# Fitting a helical minibinder to a CYTH domain

How does a small protein grip a surface where nonpolar side chains lie among acidic ones? Covering the former can drive association, but burying a carboxylate costs energy unless a polar partner replaces its water. That was the problem posed by this site on a CYTH domain-containing protein from Planctopirus. Every structure and change in binding described here was a computational prediction rather than an observation.

Target sequence: MADIEVEMKFSLNDVEEFRGVLLAHEAICAGPATTESDEYFAHPGRDFATTGEALRVRSTPLETILTYKGPRLDQLTKTRHEIEAPLVGPMGALAADKSPLAICQILLALGFRSVRKVVKSRQFWTLPDEEYVLVCTIDHIPELGDFAELEIITEEHAWQPARDRLLEWAARLKLDQPENRSYLELLLDHEQRPS

Starting 85-residue binder: RRIYRGARRLMLQYLFDLLNLAEDDDDGDEDEVYALYDEFFNELEDAADDDDDDDDDDRERRVARIVRRFTRRRLRLQRRLRRRR

Predicted complex (target, then binder):
């Protein structure tokens, strides 16, 4: 059964001020920022830009994961069905080959096209919610600037209560600059901007 | 038994950094890192198996508490390993 991802993105004007807000609400910084490298693929016959779907291969120092995201279920949050296929887990990453990932080669052979690689530096914070594992990330994308994302990590089938709780936290944290576009969409828009 | 994939991912995020701090020539430190993660996954599995009459809200609350507790334990272990290097 596909999991449901509930998340919301916000632009940040002042990252250090926002870190202060997180500390004031007793959030716990889970560790230093790490690099996530996401390569996104376009389907050869189905226009993901129109359907709102996404397919990516994510590489971190610990994992390689193939992820499919379905169309959005909610206008305010990025609520989607999500299917993850871990390809290289933490134990395998210790012996990982530095060559290009075979799954990317398979997708290309099947007719998928690489759209864009999105590279970000991401720092995780946990919020002290009593019901959900609620995570805030602080992300930096060199071309775009700084962002926060709120995400609920849950296996529940009913996403609406999680969505409501996420919105409540956004208000508590005074996150007032929502961004509906994915980092992929933002990068593609930025690259088409005249300079 | 795929329950709590998000919680697993969050905790695993920093495993490689922690193993790097546990130098190879000190097997006790690596064993301690693996023992911490074994305890975490065992508690997650126990939360999934204790499902008779519990509702989903109680299960999610238990998972949230497990994640918070083990995040604090991981951070303490990380600080201790850094002091030894």

The binder met the target mainly through its first and third helices. Each round applied one or more mutations to the best design so far.

## The third helix and its partners on the first

Round 1 put arginine in place of the binder's Glu60, which hydrogen-bonded to target Thr154. The calculation was essentially indifferent, and the starting design stayed. The pose shifted, with Arg60 packing against target Glu131 and Tyr132 and forming a salt bridge and a backbone hydrogen bond with Glu131. One polar attachment had apparently been traded for another.

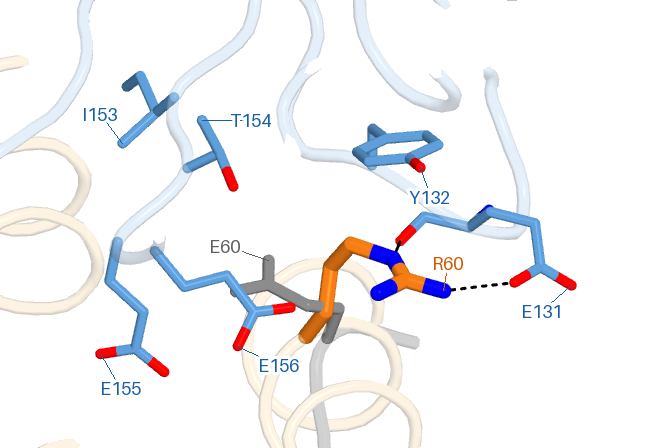
Arginine in place of Glu60 near target Glu131, Tyr132 and Thr154, with the old side chain gray, the new one orange and target residues blue. The close-ups each come from a single predicted structure, whose polar contacts are dashed; some don't hold up in repeat predictions, and the text doesn't count them.

Round 2 placed valine at binder position 16, tyrosine at 56, leucine at 63 and tryptophan at 64. Phe16 had rested on target Pro61, Leu62 and Leu94, and Ala64 on Tyr132, while Asp56 and Val63 only grazed Glu156 and Val133. The set was strongly disfavored by the calculation and dropped. No reliable pose emerged, so crowding by tryptophan was only one possible cause.

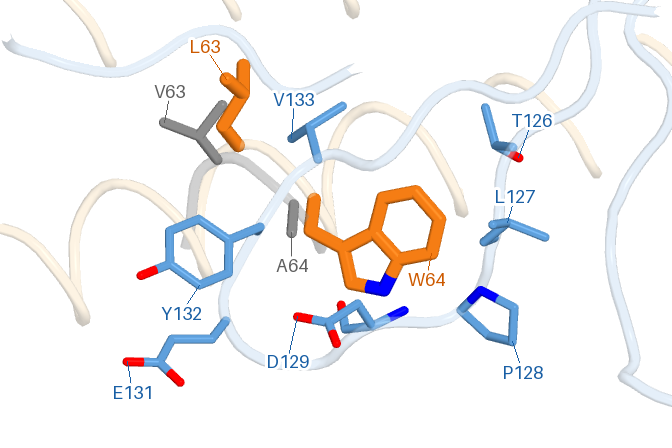
Tryptophan in place of Ala64 and leucine in place of Val63, near target Tyr132 and Val133.

In round 3, asparagine, isoleucine and lysine replaced the binder's Glu60, Val63 and Ala64, the neighbors of target Thr154, Val133 and Tyr132. The calculation disfavored this combination, and it was set aside. Its placement was too uncertain to show why.

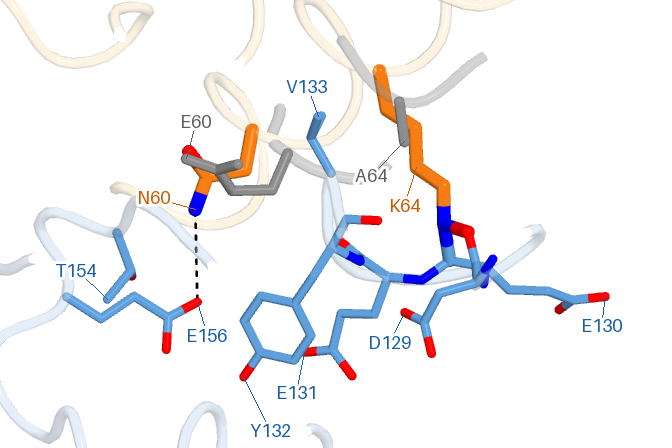
Lysine in place of Ala64 and asparagine in place of Glu60, near target Tyr132 and Thr154.

Round 4 tried leucine in place of binder Phe16, on the target's Leu62 patch, and phenylalanine in place of Leu75, which brushed target Ile28 and Cys29. The pair was disfavored and discarded. Losing the ring at 16 may have cost packing, but there was no dependable pose to check.

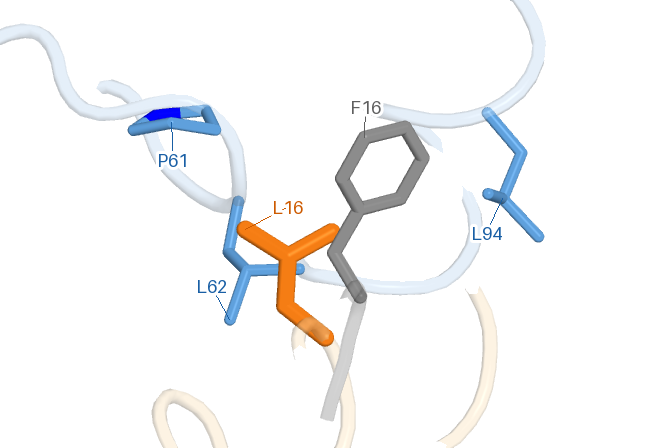
Leucine in place of Phe16 beside target Pro61, Leu62 and Leu94, with the variant laid onto the earlier design's pose.

## The first helix along the target's strands and loops

Round 5 introduced phenylalanine for binder Gln13, leucine for Glu60 and valine for Ala64. Gln13 had hydrogen-bonded to target Thr34 and leaned on Phe124, and the others met Thr154 and Tyr132. These were disfavored by the calculation and not kept. Neither position 13 nor 60 could now offer a side-chain hydrogen bond, but the uncertain pose left the cause open.

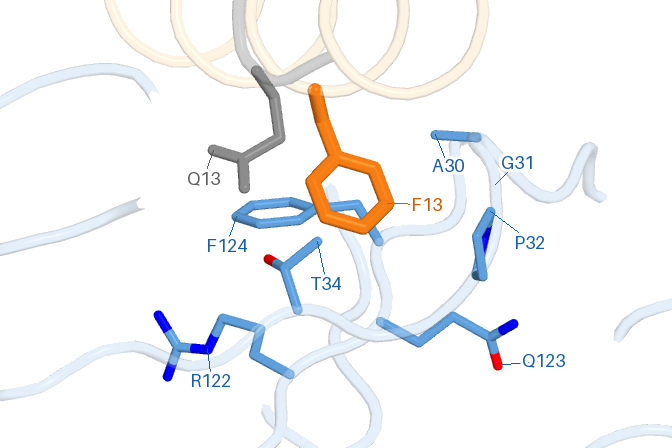
Phenylalanine in place of Gln13 near target Thr34 and Phe124.

Round 6 put glutamine in place of binder Tyr14, which covered target Ala30, Gly31 and Pro32 and hydrogen-bonded to the Pro32 backbone. The calculation disfavored it, so tyrosine remained. No trustworthy pose resulted, though glutamine plausibly offered this loop too little nonpolar surface.

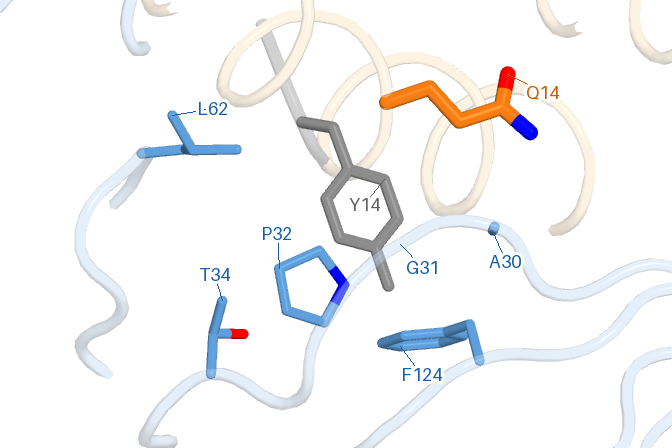
Glutamine in place of Tyr14 beside target Ala30, Gly31 and Pro32.

Round 7 combined that glutamine with valine for binder Leu10, glutamate for Arg72 and tryptophan for Leu75. Leu10 had packed against target Phe124 and Thr126, while the other two skimmed Ile28. Heavily disfavored, the variant was abandoned. It could not be placed reliably, but shortening Leu10 may have compounded the loss of tyrosine.

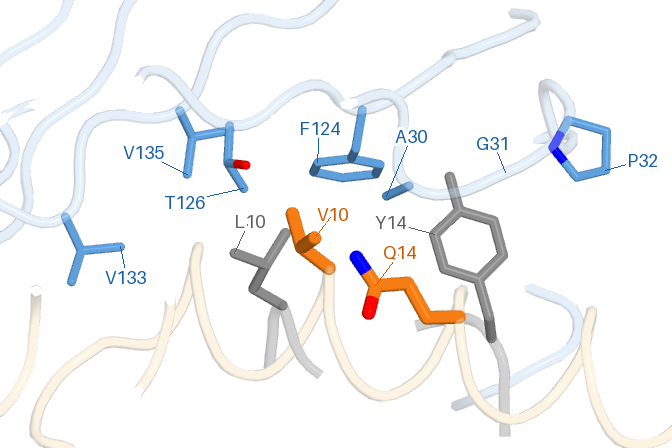
Valine in place of Leu10 and glutamine in place of Tyr14, near target Phe124, Thr126 and Pro32.

Round 8 tried valine in place of binder Gly6, which scarcely reached target Ile153. The calculation favored it, making this the best design so far. Val6 packed against target Val133, and binder Arg2 settled onto Ile153. Valine probably filled empty space, and replacing flexible glycine may also have steadied the helix.

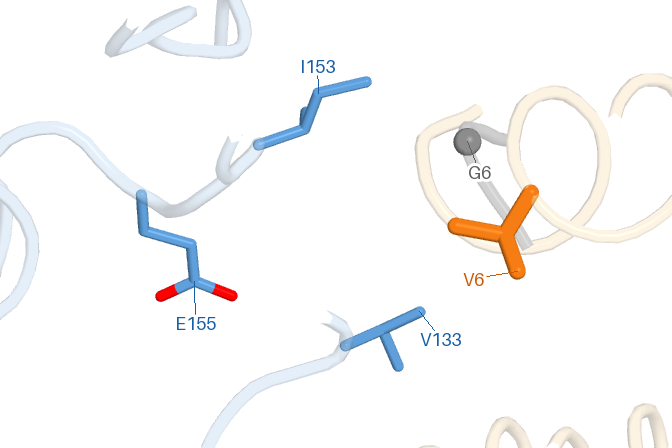
Valine in place of Gly6 near target Val133 and Ile153.

## Around target Ile28 and Pro128

Round 9 put valine in place of binder Arg72, which by then lay against target Ile28. This was disfavored by the calculation, and arginine stayed. Valine hardly reached Ile28, salt bridges rearranged along the first helix, and Val6 lost target Val133. Arginine's long stem had probably supplied useful packing.

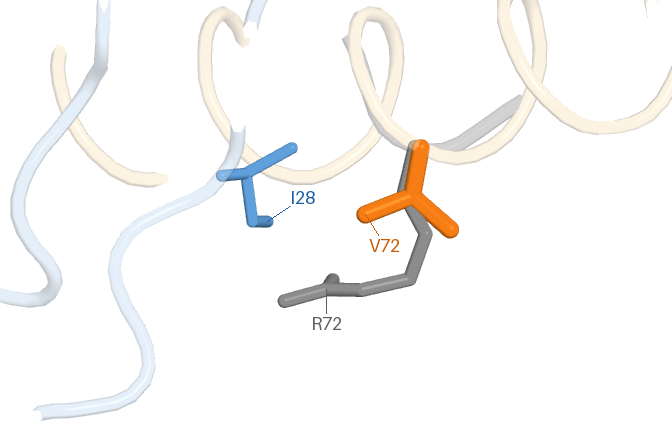
Valine in place of Arg72 beside target Ile28.

Round 10 brought tyrosine for binder Phe16, then resting on target Leu62, and leucine for Arg68, only loosely near Ile28 and Thr126 through Pro128. The pair was favored and carried forward. Leu68 packed on target Pro128 and Glu130, and binder Arg65 gained a salt bridge to Glu130, while Tyr16 just grazed Met91 and Leu94. A closer fit to the Pro128 loop was a plausible reason, though neither mutation was tested alone.

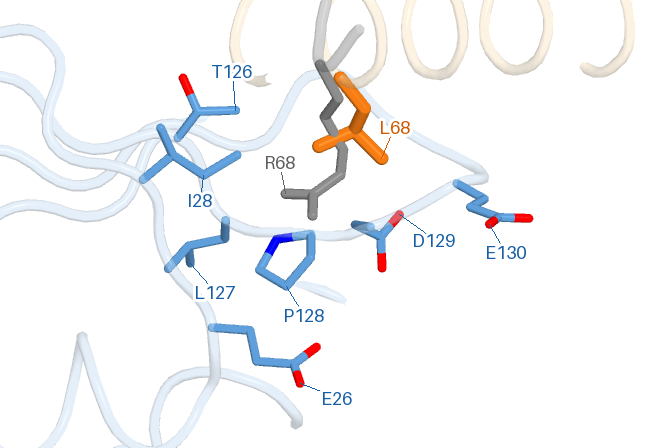
Leucine in place of Arg68 near target Pro128 and Glu130.

## The acidic strands and the Ala30 loop

Round 11 installed methionine for binder Arg2, phenylalanine for Leu15, arginine for Glu60 and alanine for Thr71. Arg2 had formed salt bridges with target Glu82 and Glu84 and touched Asp3 and Ile153. Leu15 had no steady partner, Glu60 met Tyr132, Thr154 and Glu155, and Thr71 touched Ile28.

The calculation favored the set, which became the best design so far. Met2 gave up the salt bridges but kept its packing on target Ile153 and its backbone hydrogen bond to Asp3. Phe15 reached Met91, Arg60 paired with Glu131, and Ala71 retained Ile28. Added nonpolar contact may have helped, but the credit could not be divided.

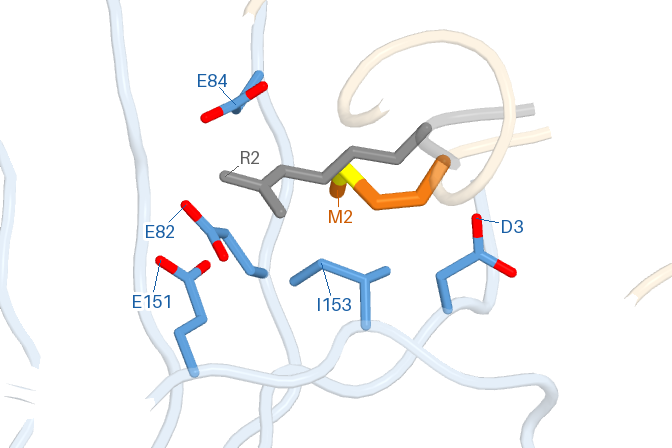
Methionine in place of Arg2 among target Asp3, Glu82, Glu84 and Ile153.

Round 12 tried arginine for binder Tyr14, now touching target Ala30 and hydrogen-bonded to Thr126, and isoleucine for Leu68, on Pro128. Neither favored nor disfavored, they were not adopted. Arg14 spanned target Ala30 through Pro32 and bonded to the Pro32 backbone, while Ile68 covered Pro128 through Glu130. Arginine's stem may have substituted for the ring better than glutamine could.

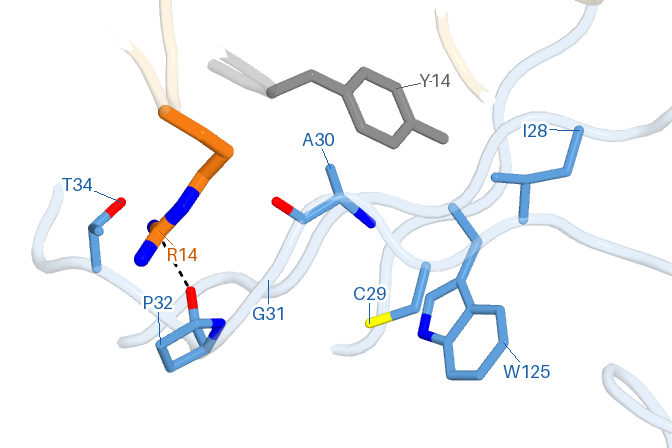
Arginine in place of Tyr14 along target Ala30, Gly31 and Pro32.

Round 13 placed leucine at binder Gln13, on target Phe124, and methionine at Tyr14, beside Ala30 and Thr126. Asparagine replaced Phe41, which had no lasting target contact. Favored by the calculation, all three were kept. Leu13 touched both target Leu62 and Phe124, Met14 retained Ala30, and Asn41 stayed off the interface. Bridging those hydrophobic residues may have outweighed losses elsewhere, including Arg60's salt bridge.

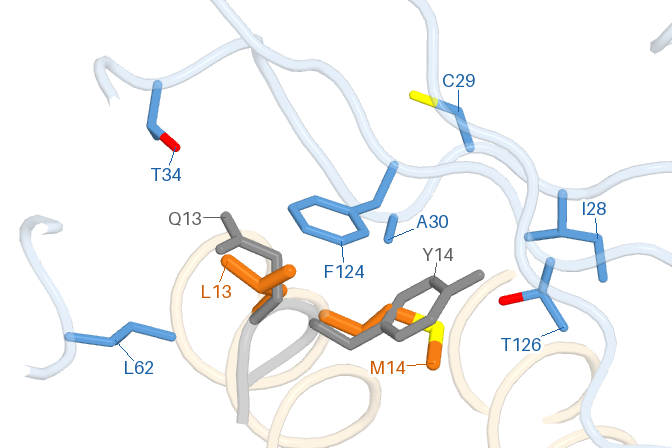
Methionine in place of Tyr14 and leucine in place of Gln13, near target Ala30, Leu62 and Phe124.

## The Phe124 patch and its flanks

Round 14 substituted valine for binder Leu10, phenylalanine for Leu13, isoleucine for Met14 and tyrosine for Arg65. The leucines had covered target Phe124, Val135 and Leu62, Met14 touched Ala30, and Arg65 paired with Glu130 and Glu131. The calculation strongly disfavored the set, and it was dropped. Phe13 and Ile14 kept their predecessors' partners, but Val10 lost Phe124 and Tyr65 found no steady contact. Those two losses were the likeliest causes.

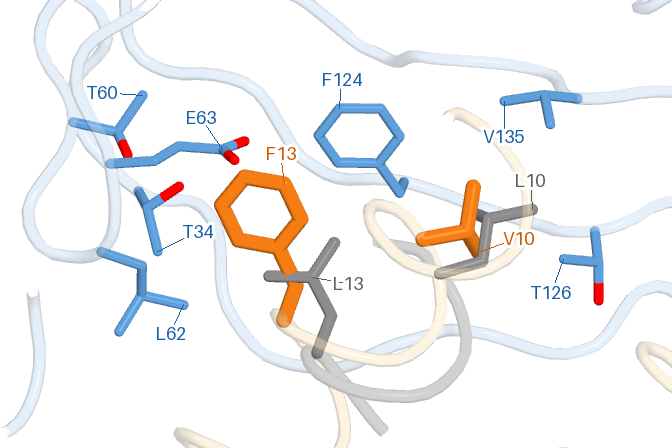
Phenylalanine in place of Leu13 and valine in place of Leu10, near target Leu62, Phe124 and Val135.

Round 15 put arginine at binder position 6, tyrosine at 59, serine at 64 and lysine at 65. Val6 now only brushed target Val133, Val135 and Ile153. Arg59 paired with Glu155, Ala64 rested on Tyr132 and Val133, and Arg65 held Glu130 and Glu131.

The calculation saw little difference, so the best design so far stood. Arg6 formed salt bridges with target Glu82, Glu84 and Glu151, and Ser64 bonded to the Asp129 and Tyr132 backbones. Tyr59 and Lys65, however, lacked the old salt bridges, so gains and losses may have cancelled.

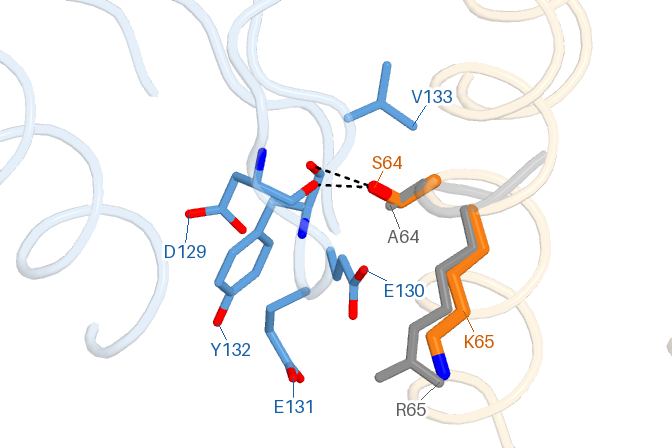
Serine in place of Ala64 and lysine in place of Arg65, along target Asp129 through Val133.

Round 16 tried phenylalanine in place of binder Met2, which lay against target Asp3, Glu82, Glu84 and Ile153, and valine in place of Ile3, on Val133. The pair was disfavored by the calculation and left behind. Phe2 lost Glu82, while Val3 and binder Val63 both loosened from Val133, suggesting poorer coverage of that residue.

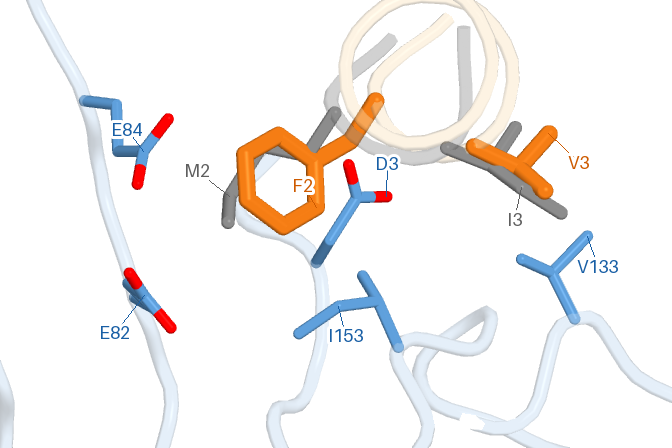
Phenylalanine in place of Met2 and valine in place of Ile3, near target Glu82, Val133 and Ile153.

## What this target wants

The best design overall came from round 13 and carried the mutations of rounds 8, 10, 11 and 13. The calculation strongly favored it over the start and placed it with confidence.

Final binder: RMIYRVARRLMLLMFYDLLNLAEDDDDGDEDEVYALYDEFNNELEDAADDDDDDDDDDRRRRVARIVLRFARRRLRLQRRLRRRR

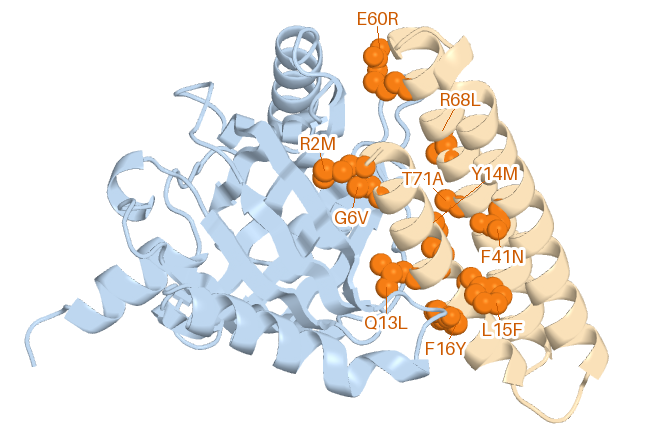
The final complex, with the target pale blue, the binder pale orange and the side chains that differ from the start as orange spheres.

The predictions favored a nonpolar face on the binder's first helix: leucines at 10 and 13 over target Phe124, Val135 and Leu62, methionine at 2 on Ile153, and isoleucine at 3 on Val133. Valine beat glycine at 6, methionine served at 14 beside target Ala30, and an aromatic ring remained at 16 beside Leu62.

On the third helix, they favored a small residue at 64 against target Tyr132 and leucine at 68 on Pro128. Around this packing, binder arginines 5, 9, 59, 61 and 65 met target Glu63, Glu84, Glu130, Glu131 and Glu155, although new salt bridges did not guarantee a predicted gain.

The clearest things to avoid were glutamine at 14 and valine at 72, each disfavored alone. Shortening Leu10 or Ile3, removing the ring at 16, enlarging 64 greatly and placing tyrosine at 65 were also suspect, but were tested only alongside other mutations.